Mutations in a minibinder against an ASCH domain protein

The target is an ASCH domain protein from Clostridia.

Target sequence: MLHEMSLFSGPFEQIKSGGKTIEVRLNDSKRQKVHPGDVIRFFKLPERREILLVRVVGRCEFASFAELYATAPPAAFGGTSAEQLLAETYEIYTPEQERQYGALGLQITLLPPA

Starting binder: QSVYERNFDNLEPAFSFMLPVLAKRAAESGDGERKARIERQYRTAQQNRQNMLDAKAEFLAAEARKRQ

The predicted pose of the binder on its target:
């Protein structure tokens, strides 16, 4: 299954470098369709010209982003601290959305271009 | 070392970190529902680690075929 998603330039470059190995999303209905073995095409914001392909090797669900960010070193998420990661996450998602859907970690491997 | 190999090298420690974190949370939980949720997270993390190992093995096999 192929899924398409966008990334801000920072997280995009961190995945491209091989350093960021866990992508974090709200576990909304669209993300609930993503399973191990699936492929994600990431588009680099804002132009959406540059792409990356990744394979999902794992998915893990938590009640909160704080619980998720405590499970691995911040570098795995592309960050420098859990506090920085949480602050950035709440610029995108609300606490109400977090309570409703929960947090999703997608453990990913880089794929070569098609 | 390629970026793809480095990616697997960075991914493996995250799984090694996550399992003991979840095990500790489960051990500290007295709530049956909360503990059961954490135990499911732990079982999922074990499967995710196996999926990563399988993906790494497939990558390495593909690299070996390129050399033939």
């Amino acid at each position: 299954m192929l899924h398409e998603m966008s990334l801000f330039s920072g997280p995009f470059e961190q995945i491209k470098s091989g350093g960021k190995t866990i992508e974090v999303r709200l576990n909304d209905s669209k993300r609930q369709k993503v399973h191990p073995g699936d492929v994600i095409r990431f588009f680099k914001l804002p132009e959406r010209r540059e792409i990356l392909l990744v394979r999902v090797v794992g998915r893990c669900e938590f009640a909160s982003f704080a619980e998720l960010y405590a499970t691995a070193p911040p570098a795995a998420f592309g960050g420098t601290s859990a506090e920085q990661l949480l602050a950035e996450t709440y610029e995108i998602y609300t606490p109400e959305q977090e309570r409703q859907y929960g947090a999703l970690g997608l453990q990913i491997t880089l794929l070569p271009p098609a | 070392q390629s970026v793809y190999e480095r990616n697997f090298d960075n991914l493996e420690p995250a799984f090694s970190f996550m399992l003991p974190v979840l095990a500790k949370r489960a051990a500290e939980s007295g709530d049956g529902e909360r503990k059961a949720r954490i135990e499911r997270q732990y079982r999922t993390a074990q499967q995710n680690r196996q999926n990563m190992l399988d993906a790494k093995a497939e990558f390495l096999a593909a690299e070996a075929r390129k050399r033939q």

All structures and binding effects described here are computed predictions, and none is an experimental result.

The first variant, V3A/F8R, alters the binder's first helix, where V3 rests against target S17 and F8 against target T109. Predicted binding is much weaker. The model cannot place this variant reliably, so its contacts are unknown, although the loss of nonpolar surface at both positions is a plausible cause.

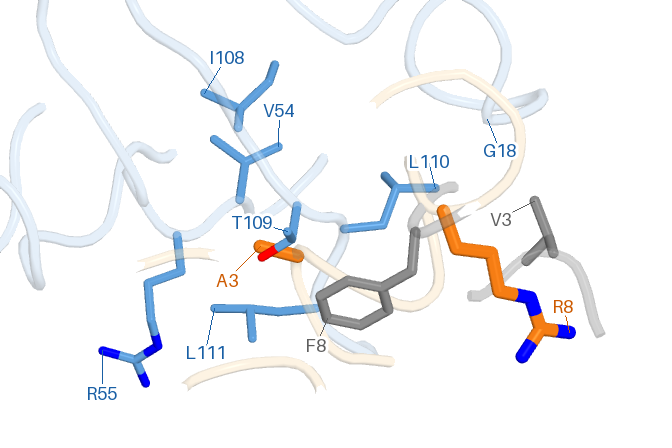
V3A/F8R overlaid on the parent's pose near target G18, T109 and L110, with old side chains in gray, new ones in orange and target residues in blue. Only one of the repeated predictions is pictured each time, with dashes for its possible hydrogen bonds; only those that persist from model to model count as bonds in the text.

F15H/R25L replaces a ring lying against target Q107 and an arginine that hydrogen-bonds to the backbone of target E67. The variant ranks far lower. Neither new residue keeps a steady contact, and binder N51 loses its hydrogen bond to target V57. Binder R34 gains a salt bridge with E67, which apparently cannot compensate.

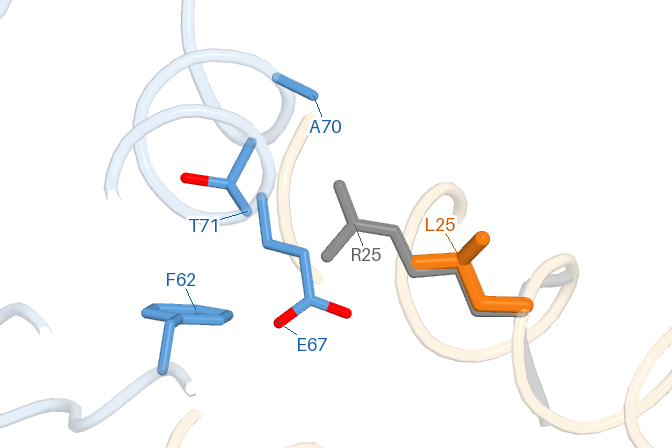
R25L with target F62, E67, A70 and T71.

In F17N/R37E, the mutated residues are F17, which touches target P73, and R37, which forms a salt bridge with target E67 from the second helix. Computed binding goes down. N17 still meets P73, but E37 makes no lasting contact, and binder R34 pairs with E67 instead. Both the smaller surface at 17 and the charge reversal near a glutamate could contribute.

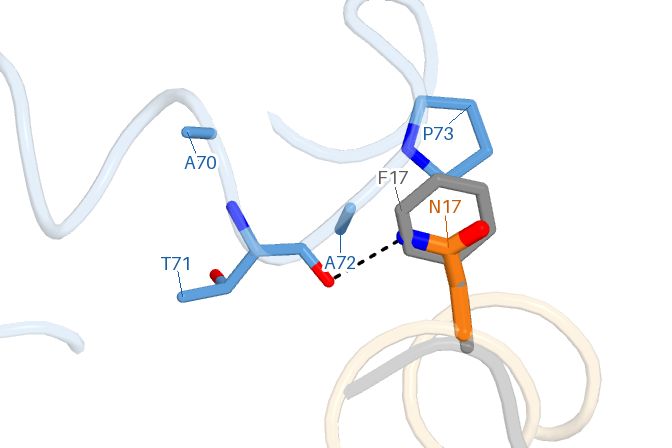
F17N with target T71, A72 and P73.

Q41F/N48V changes two amides in the second helix. Q41 hydrogen-bonds to the backbone of target E61 and touches F62, while N48 lies over target G58 and hydrogen-bonds to Q107 and the R59 backbone. Predicted binding is far weaker, and no dependable pose emerges. Nonpolar side chains cannot make these bonds, which may leave the target strand's polar groups without partners.

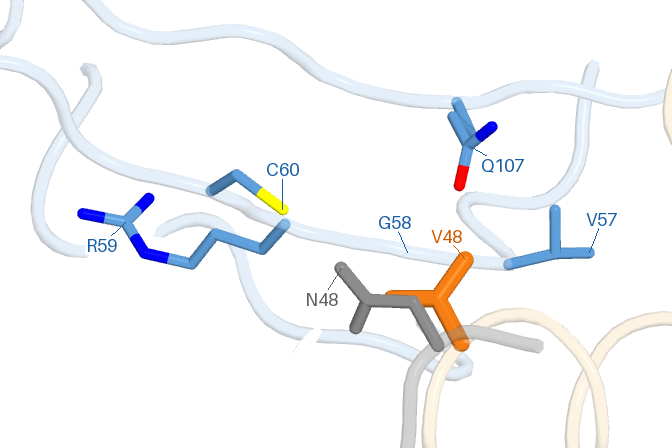
N48V with target G58, R59 and Q107.

F8W/N51I enlarges the ring beside target T109 and replaces an asparagine that touches target V57 and hydrogen-bonds to its backbone. This variant ranks much lower. W8 stays against T109, I51 touches target P36 and V57, and binder N7 gains contacts with G18 and T109. However, the V57 hydrogen bond disappears, as does the one from binder N48 to Q107, suggesting that added nonpolar contact is a poor substitute.

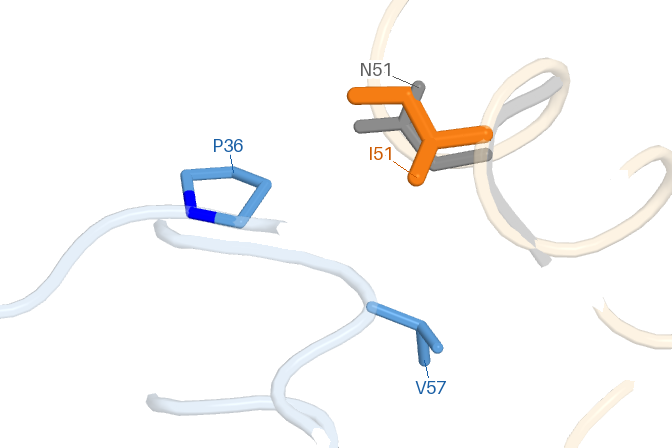
N51I with target P36 and V57.

R6E/R25L replaces the arginines that hydrogen-bond to the backbone at target S17 and E67, respectively. Computed binding drops sharply. The pose is too uncertain for contacts to be assigned, but neither new side chain can donate a hydrogen bond, and the lost positive charge may matter near E67.

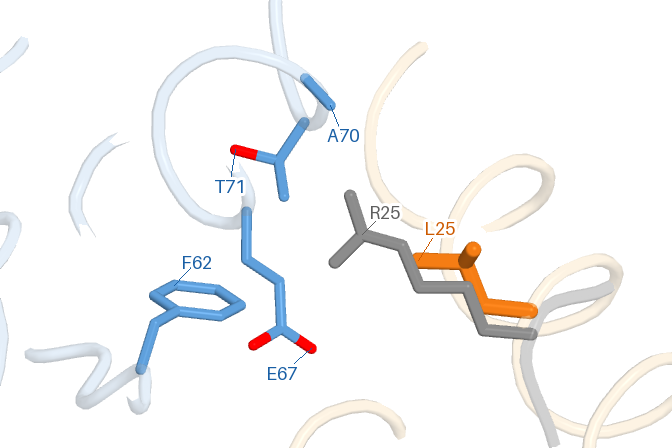
R25L with target F62, E67, A70 and T71.

R6Y/F59Y puts tyrosine in place of both R6, the partner of target S17, and F59, which has no steady target contact. Predicted binding is stronger, and the variant becomes the parent. Y6 and binder N7 now lie against target G18, while Y59 remains out of contact. Glycine leaves the backbone exposed, so a flat ring may suit this spot, though the two mutations are not tested separately.

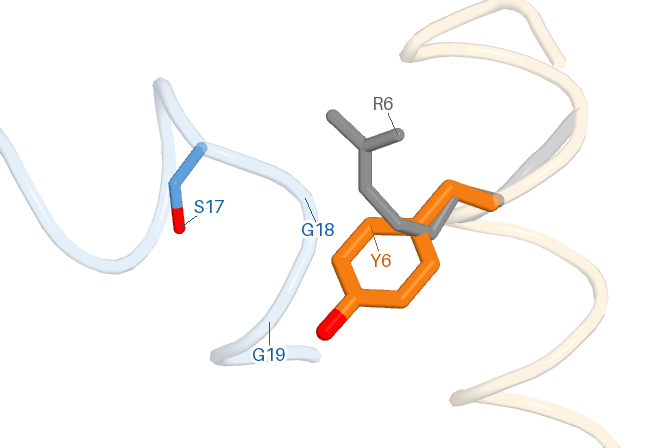
R6Y with target S17, G18 and G19.

S16E/F17Y changes a serine with no regular target contact and a ring that, in the current parent, covers target T71, A72 and P73. The variant ranks higher and is carried forward. Y17 covers the same residues, E16 makes no steady contact, and binder M52 now reaches target V57. These contacts do not clearly explain the gain, although glutamate generally favors a helix more than serine does.

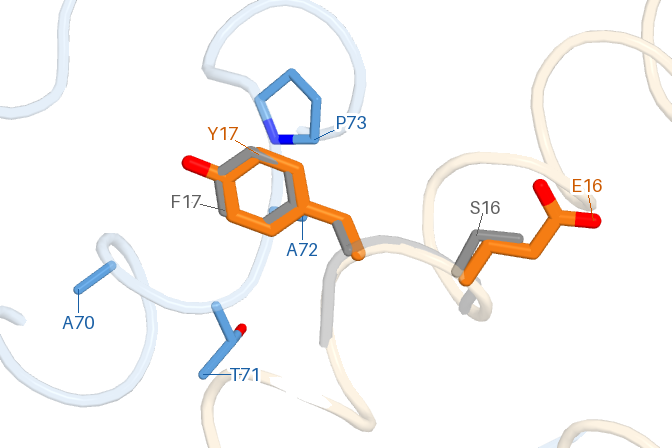
F17Y and S16E with target T71, A72 and P73.

Y17A/R25H removes that ring and replaces the arginine bonded to target E67. Computed binding goes down steeply. A17 only grazes T71 and P73, and H25 only grazes target A70. Binder F15 gains a contact with V57, but binder L22 loses target F62. Both replacements are probably too short to hold this end of the interface.

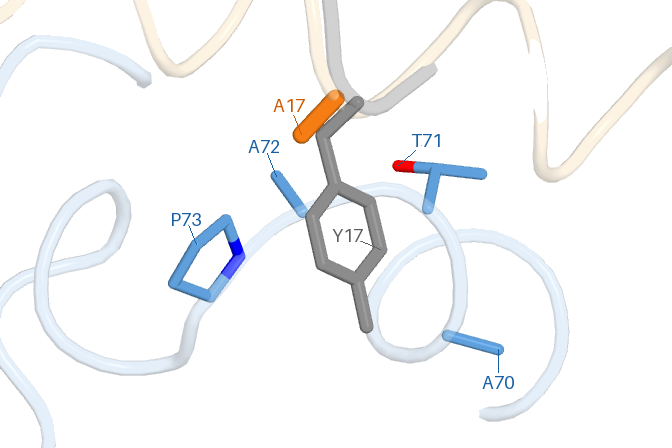
Y17A with target T71, A72 and P73.

F15N/N51L alters the ring against target Q107 and the amide bonded to target V57. Predicted binding is weaker. N15 hydrogen-bonds to Q107, which binder L11 also touches, and L51 meets target P36 and V57. As with isoleucine at 51, the V57 hydrogen bond and the bond from binder N48 to Q107 are lost, and binder M52 also leaves V57. N51 may therefore help position its neighbors.

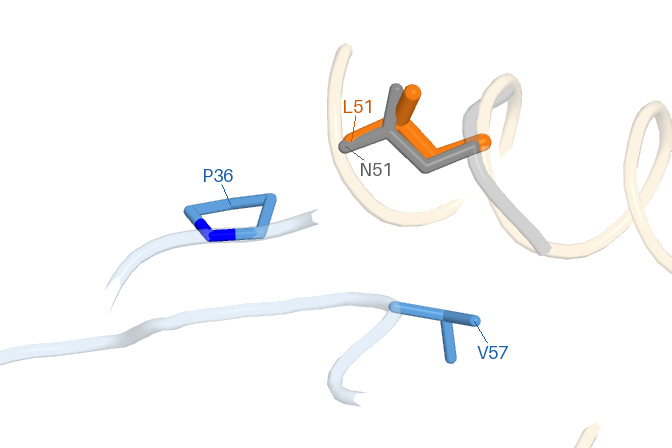
N51L with target P36 and V57.

P20A/S29A mutates two first-helix residues, neither in steady contact with the target. Computed binding goes up, making this the new parent. The alanines also stay off the interface, but binder L11 gains target I108, F15 gains V57 and V21 gains T71, while R25 lies less closely against E67. Alanine favors helices and proline disrupts them, so a more regular helix may seat these side chains better.

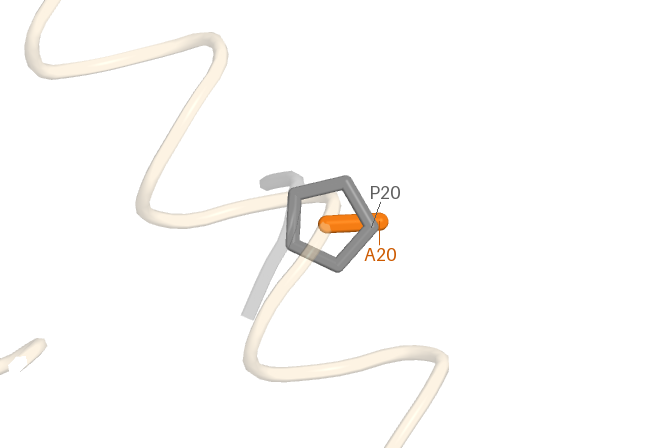
P20A, with no target residue near enough to be drawn.

Y6S/F15Y shrinks the ring on target G18 and adds a hydroxyl to the ring between target V57 and Q107. The variant ranks far below the parent. S6 scarcely reaches G18, and binder N7 no longer lies against it. Y15 keeps Q107 but loses V57, and binder L11 shifts from I108 and T109 toward Q107. The first helix appears to sit less well, and either mutation could be responsible.

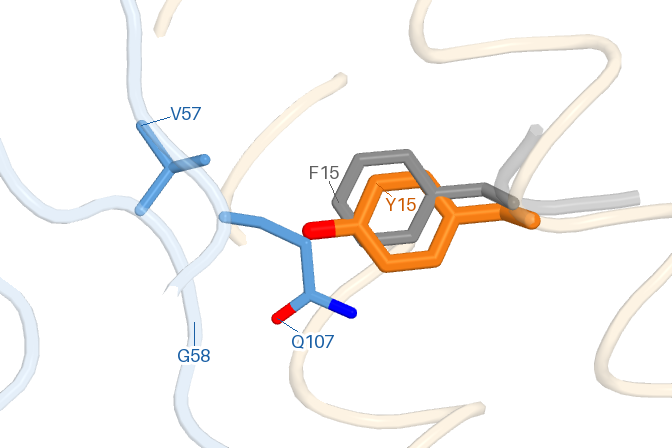
F15Y with target V57, G58 and Q107.

N10H/M18L replaces N10, which hydrogen-bonds to the backbone of target G18, and M18, which touches target C60 and T71 and shares a backbone hydrogen bond with T71. Predicted binding is much weaker. H10 only brushes G18, G19 and T21, and L18 retains just its side-chain contact with T71. Binder L22 loses F62, though N7 gains a bond to T109. Histidine may be too bulky, and branched leucine may lack methionine's reach.

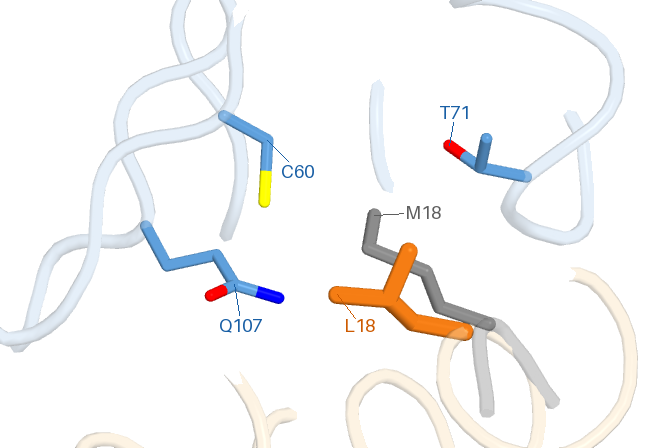
M18L with target C60, T71 and Q107.

Y4F/F8V trims Y4, which spans target L110, L111 and P112, and F8, which covers target T109. Computed binding falls a long way. F4 keeps only P112, V8 has no lasting contact, and binder M52 loses V57. Full-sized aromatic side chains seem to be needed here, although the contribution of the Y4 hydroxyl is not isolated.

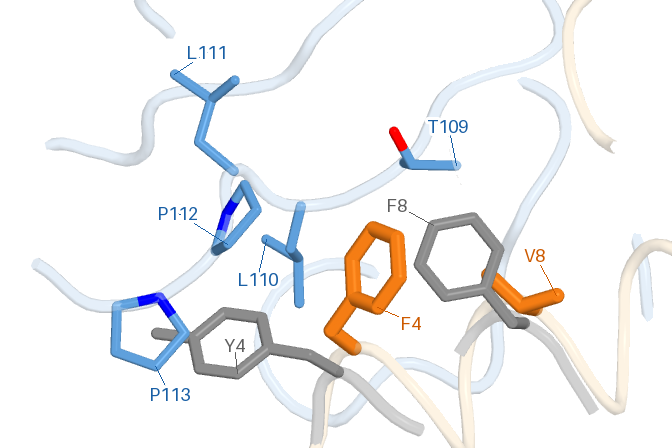
Y4F/F8V with target T109, L110, L111 and P112.

F8M/N48L changes the ring on target T109 and the asparagine bonded to target R59 and Q107. It ranks far lower. M8 makes only glancing contact with T109, and L48 lies against target P36 without either hydrogen bond. Binder L11 moves from I108 and T109 to V57, F15 leaves Q107, and Y4 and N7 gain contacts with P113 and T109, respectively. The binder seems to slide, perhaps because N48 no longer anchors it.

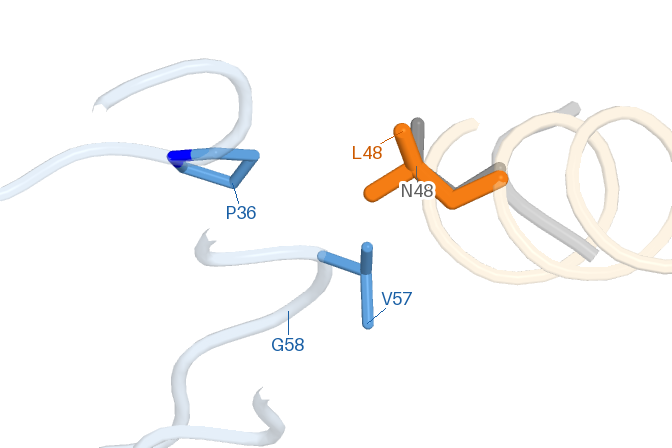
N48L with target P36, V57 and G58, with the parent overlaid on the variant's pose.

L11D/N51H replaces the leucine nestled among target T21, I108 and T109, along with the asparagine bonded to target V57. Predicted binding weakens greatly. D11 is only loosely in touch with V57 and T109, and H51 has no consistent contact. A charge is probably costly where leucine was buried, and histidine does not reproduce the amide's backbone bond.

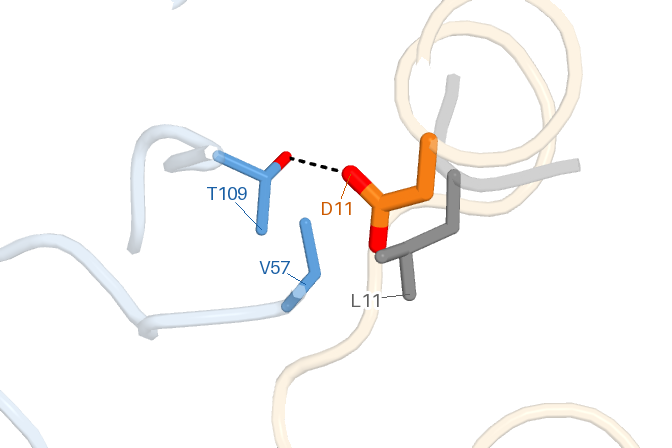
L11D with target V57 and T109, with the parent overlaid on the variant's pose.

N48K/N51D puts charges in place of the asparagines that bond to target R59, Q107 and V57. Computed binding goes down sharply, and the model finds no trustworthy placement. Lysine is much longer than asparagine and aspartate lacks its hydrogen-bond donor, so probably neither matches the strand's backbone.

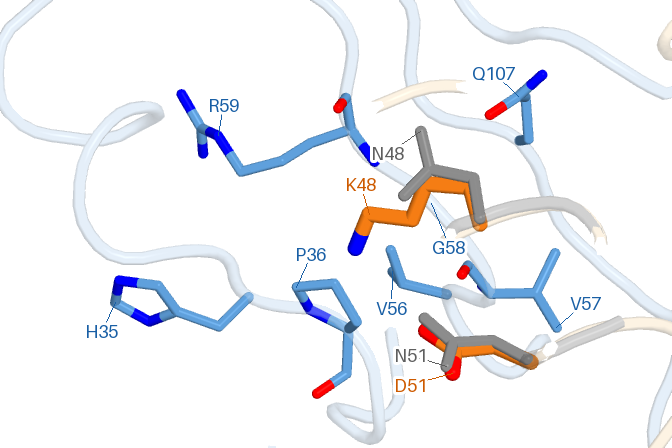
N48K/N51D overlaid on the parent's pose near target V57, G58, R59 and Q107.

P13A/A27E changes two first-helix residues that make no steady target contact. The variant ranks about level with the parent, which is retained. Neither new residue engages the target, and binder N7 loses a hydrogen bond to the G18 backbone. Removing a proline thus does not guarantee a gain.

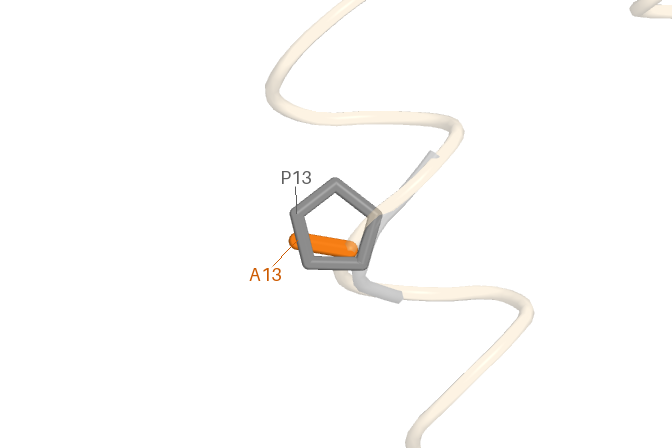
P13A, with no target residue near enough to be drawn.

The best design overall carries R6Y/S16E/F17Y/P20A/S29A/F59Y. It ranks far higher than the starting binder, and its interface is predicted with confidence.

Final binder: QSVYEYNFDNLEPAFEYMLAVLAKRAAEAGDGERKARIERQYRTAQQNRQNMLDAKAEYLAAEARKRQ

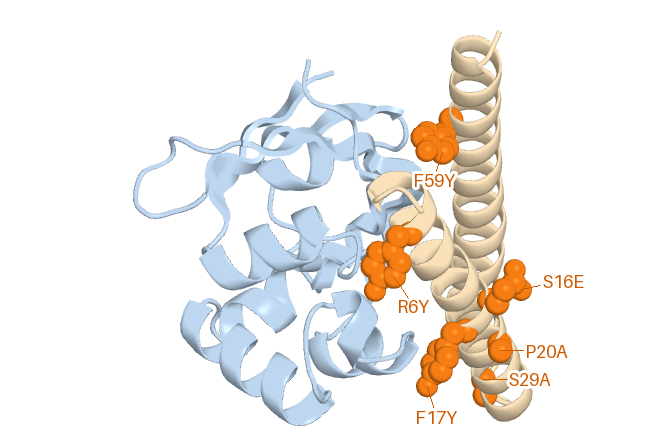
The final complex, with the target in pale blue, the binder in pale orange and side chains that differ from the start as orange spheres.

Because every variant pairs two mutations, preferences at single positions remain inferences. Along the binder's first helix, the predictions favor aromatic and nonpolar side chains: Y4 against target L110 to P112, Y6 over G18, F8 on T109, L11 among T21, I108 and T109, and F15 between V57 and Q107. Further along, they favor an aromatic ring at 17 over target T71 to P73, and methionine at 18 reaching C60.

They also favor keeping the polar residues that bond to the target's backbone: N7 to G18 and L110, N10 to G18, R25 to E67 (with a salt bridge as well), Q41 to E61, N48 to R59 and N51 to V57. The changes to avoid are shrinking the contacting rings, putting a charge at 11, shortening R25, and replacing the amides at 48 and 51 with nonpolar or charged groups. The predicted gains come from keeping this framework while placing tyrosines at 6 and 17 and choosing helix-favoring residues at some positions outside the interface.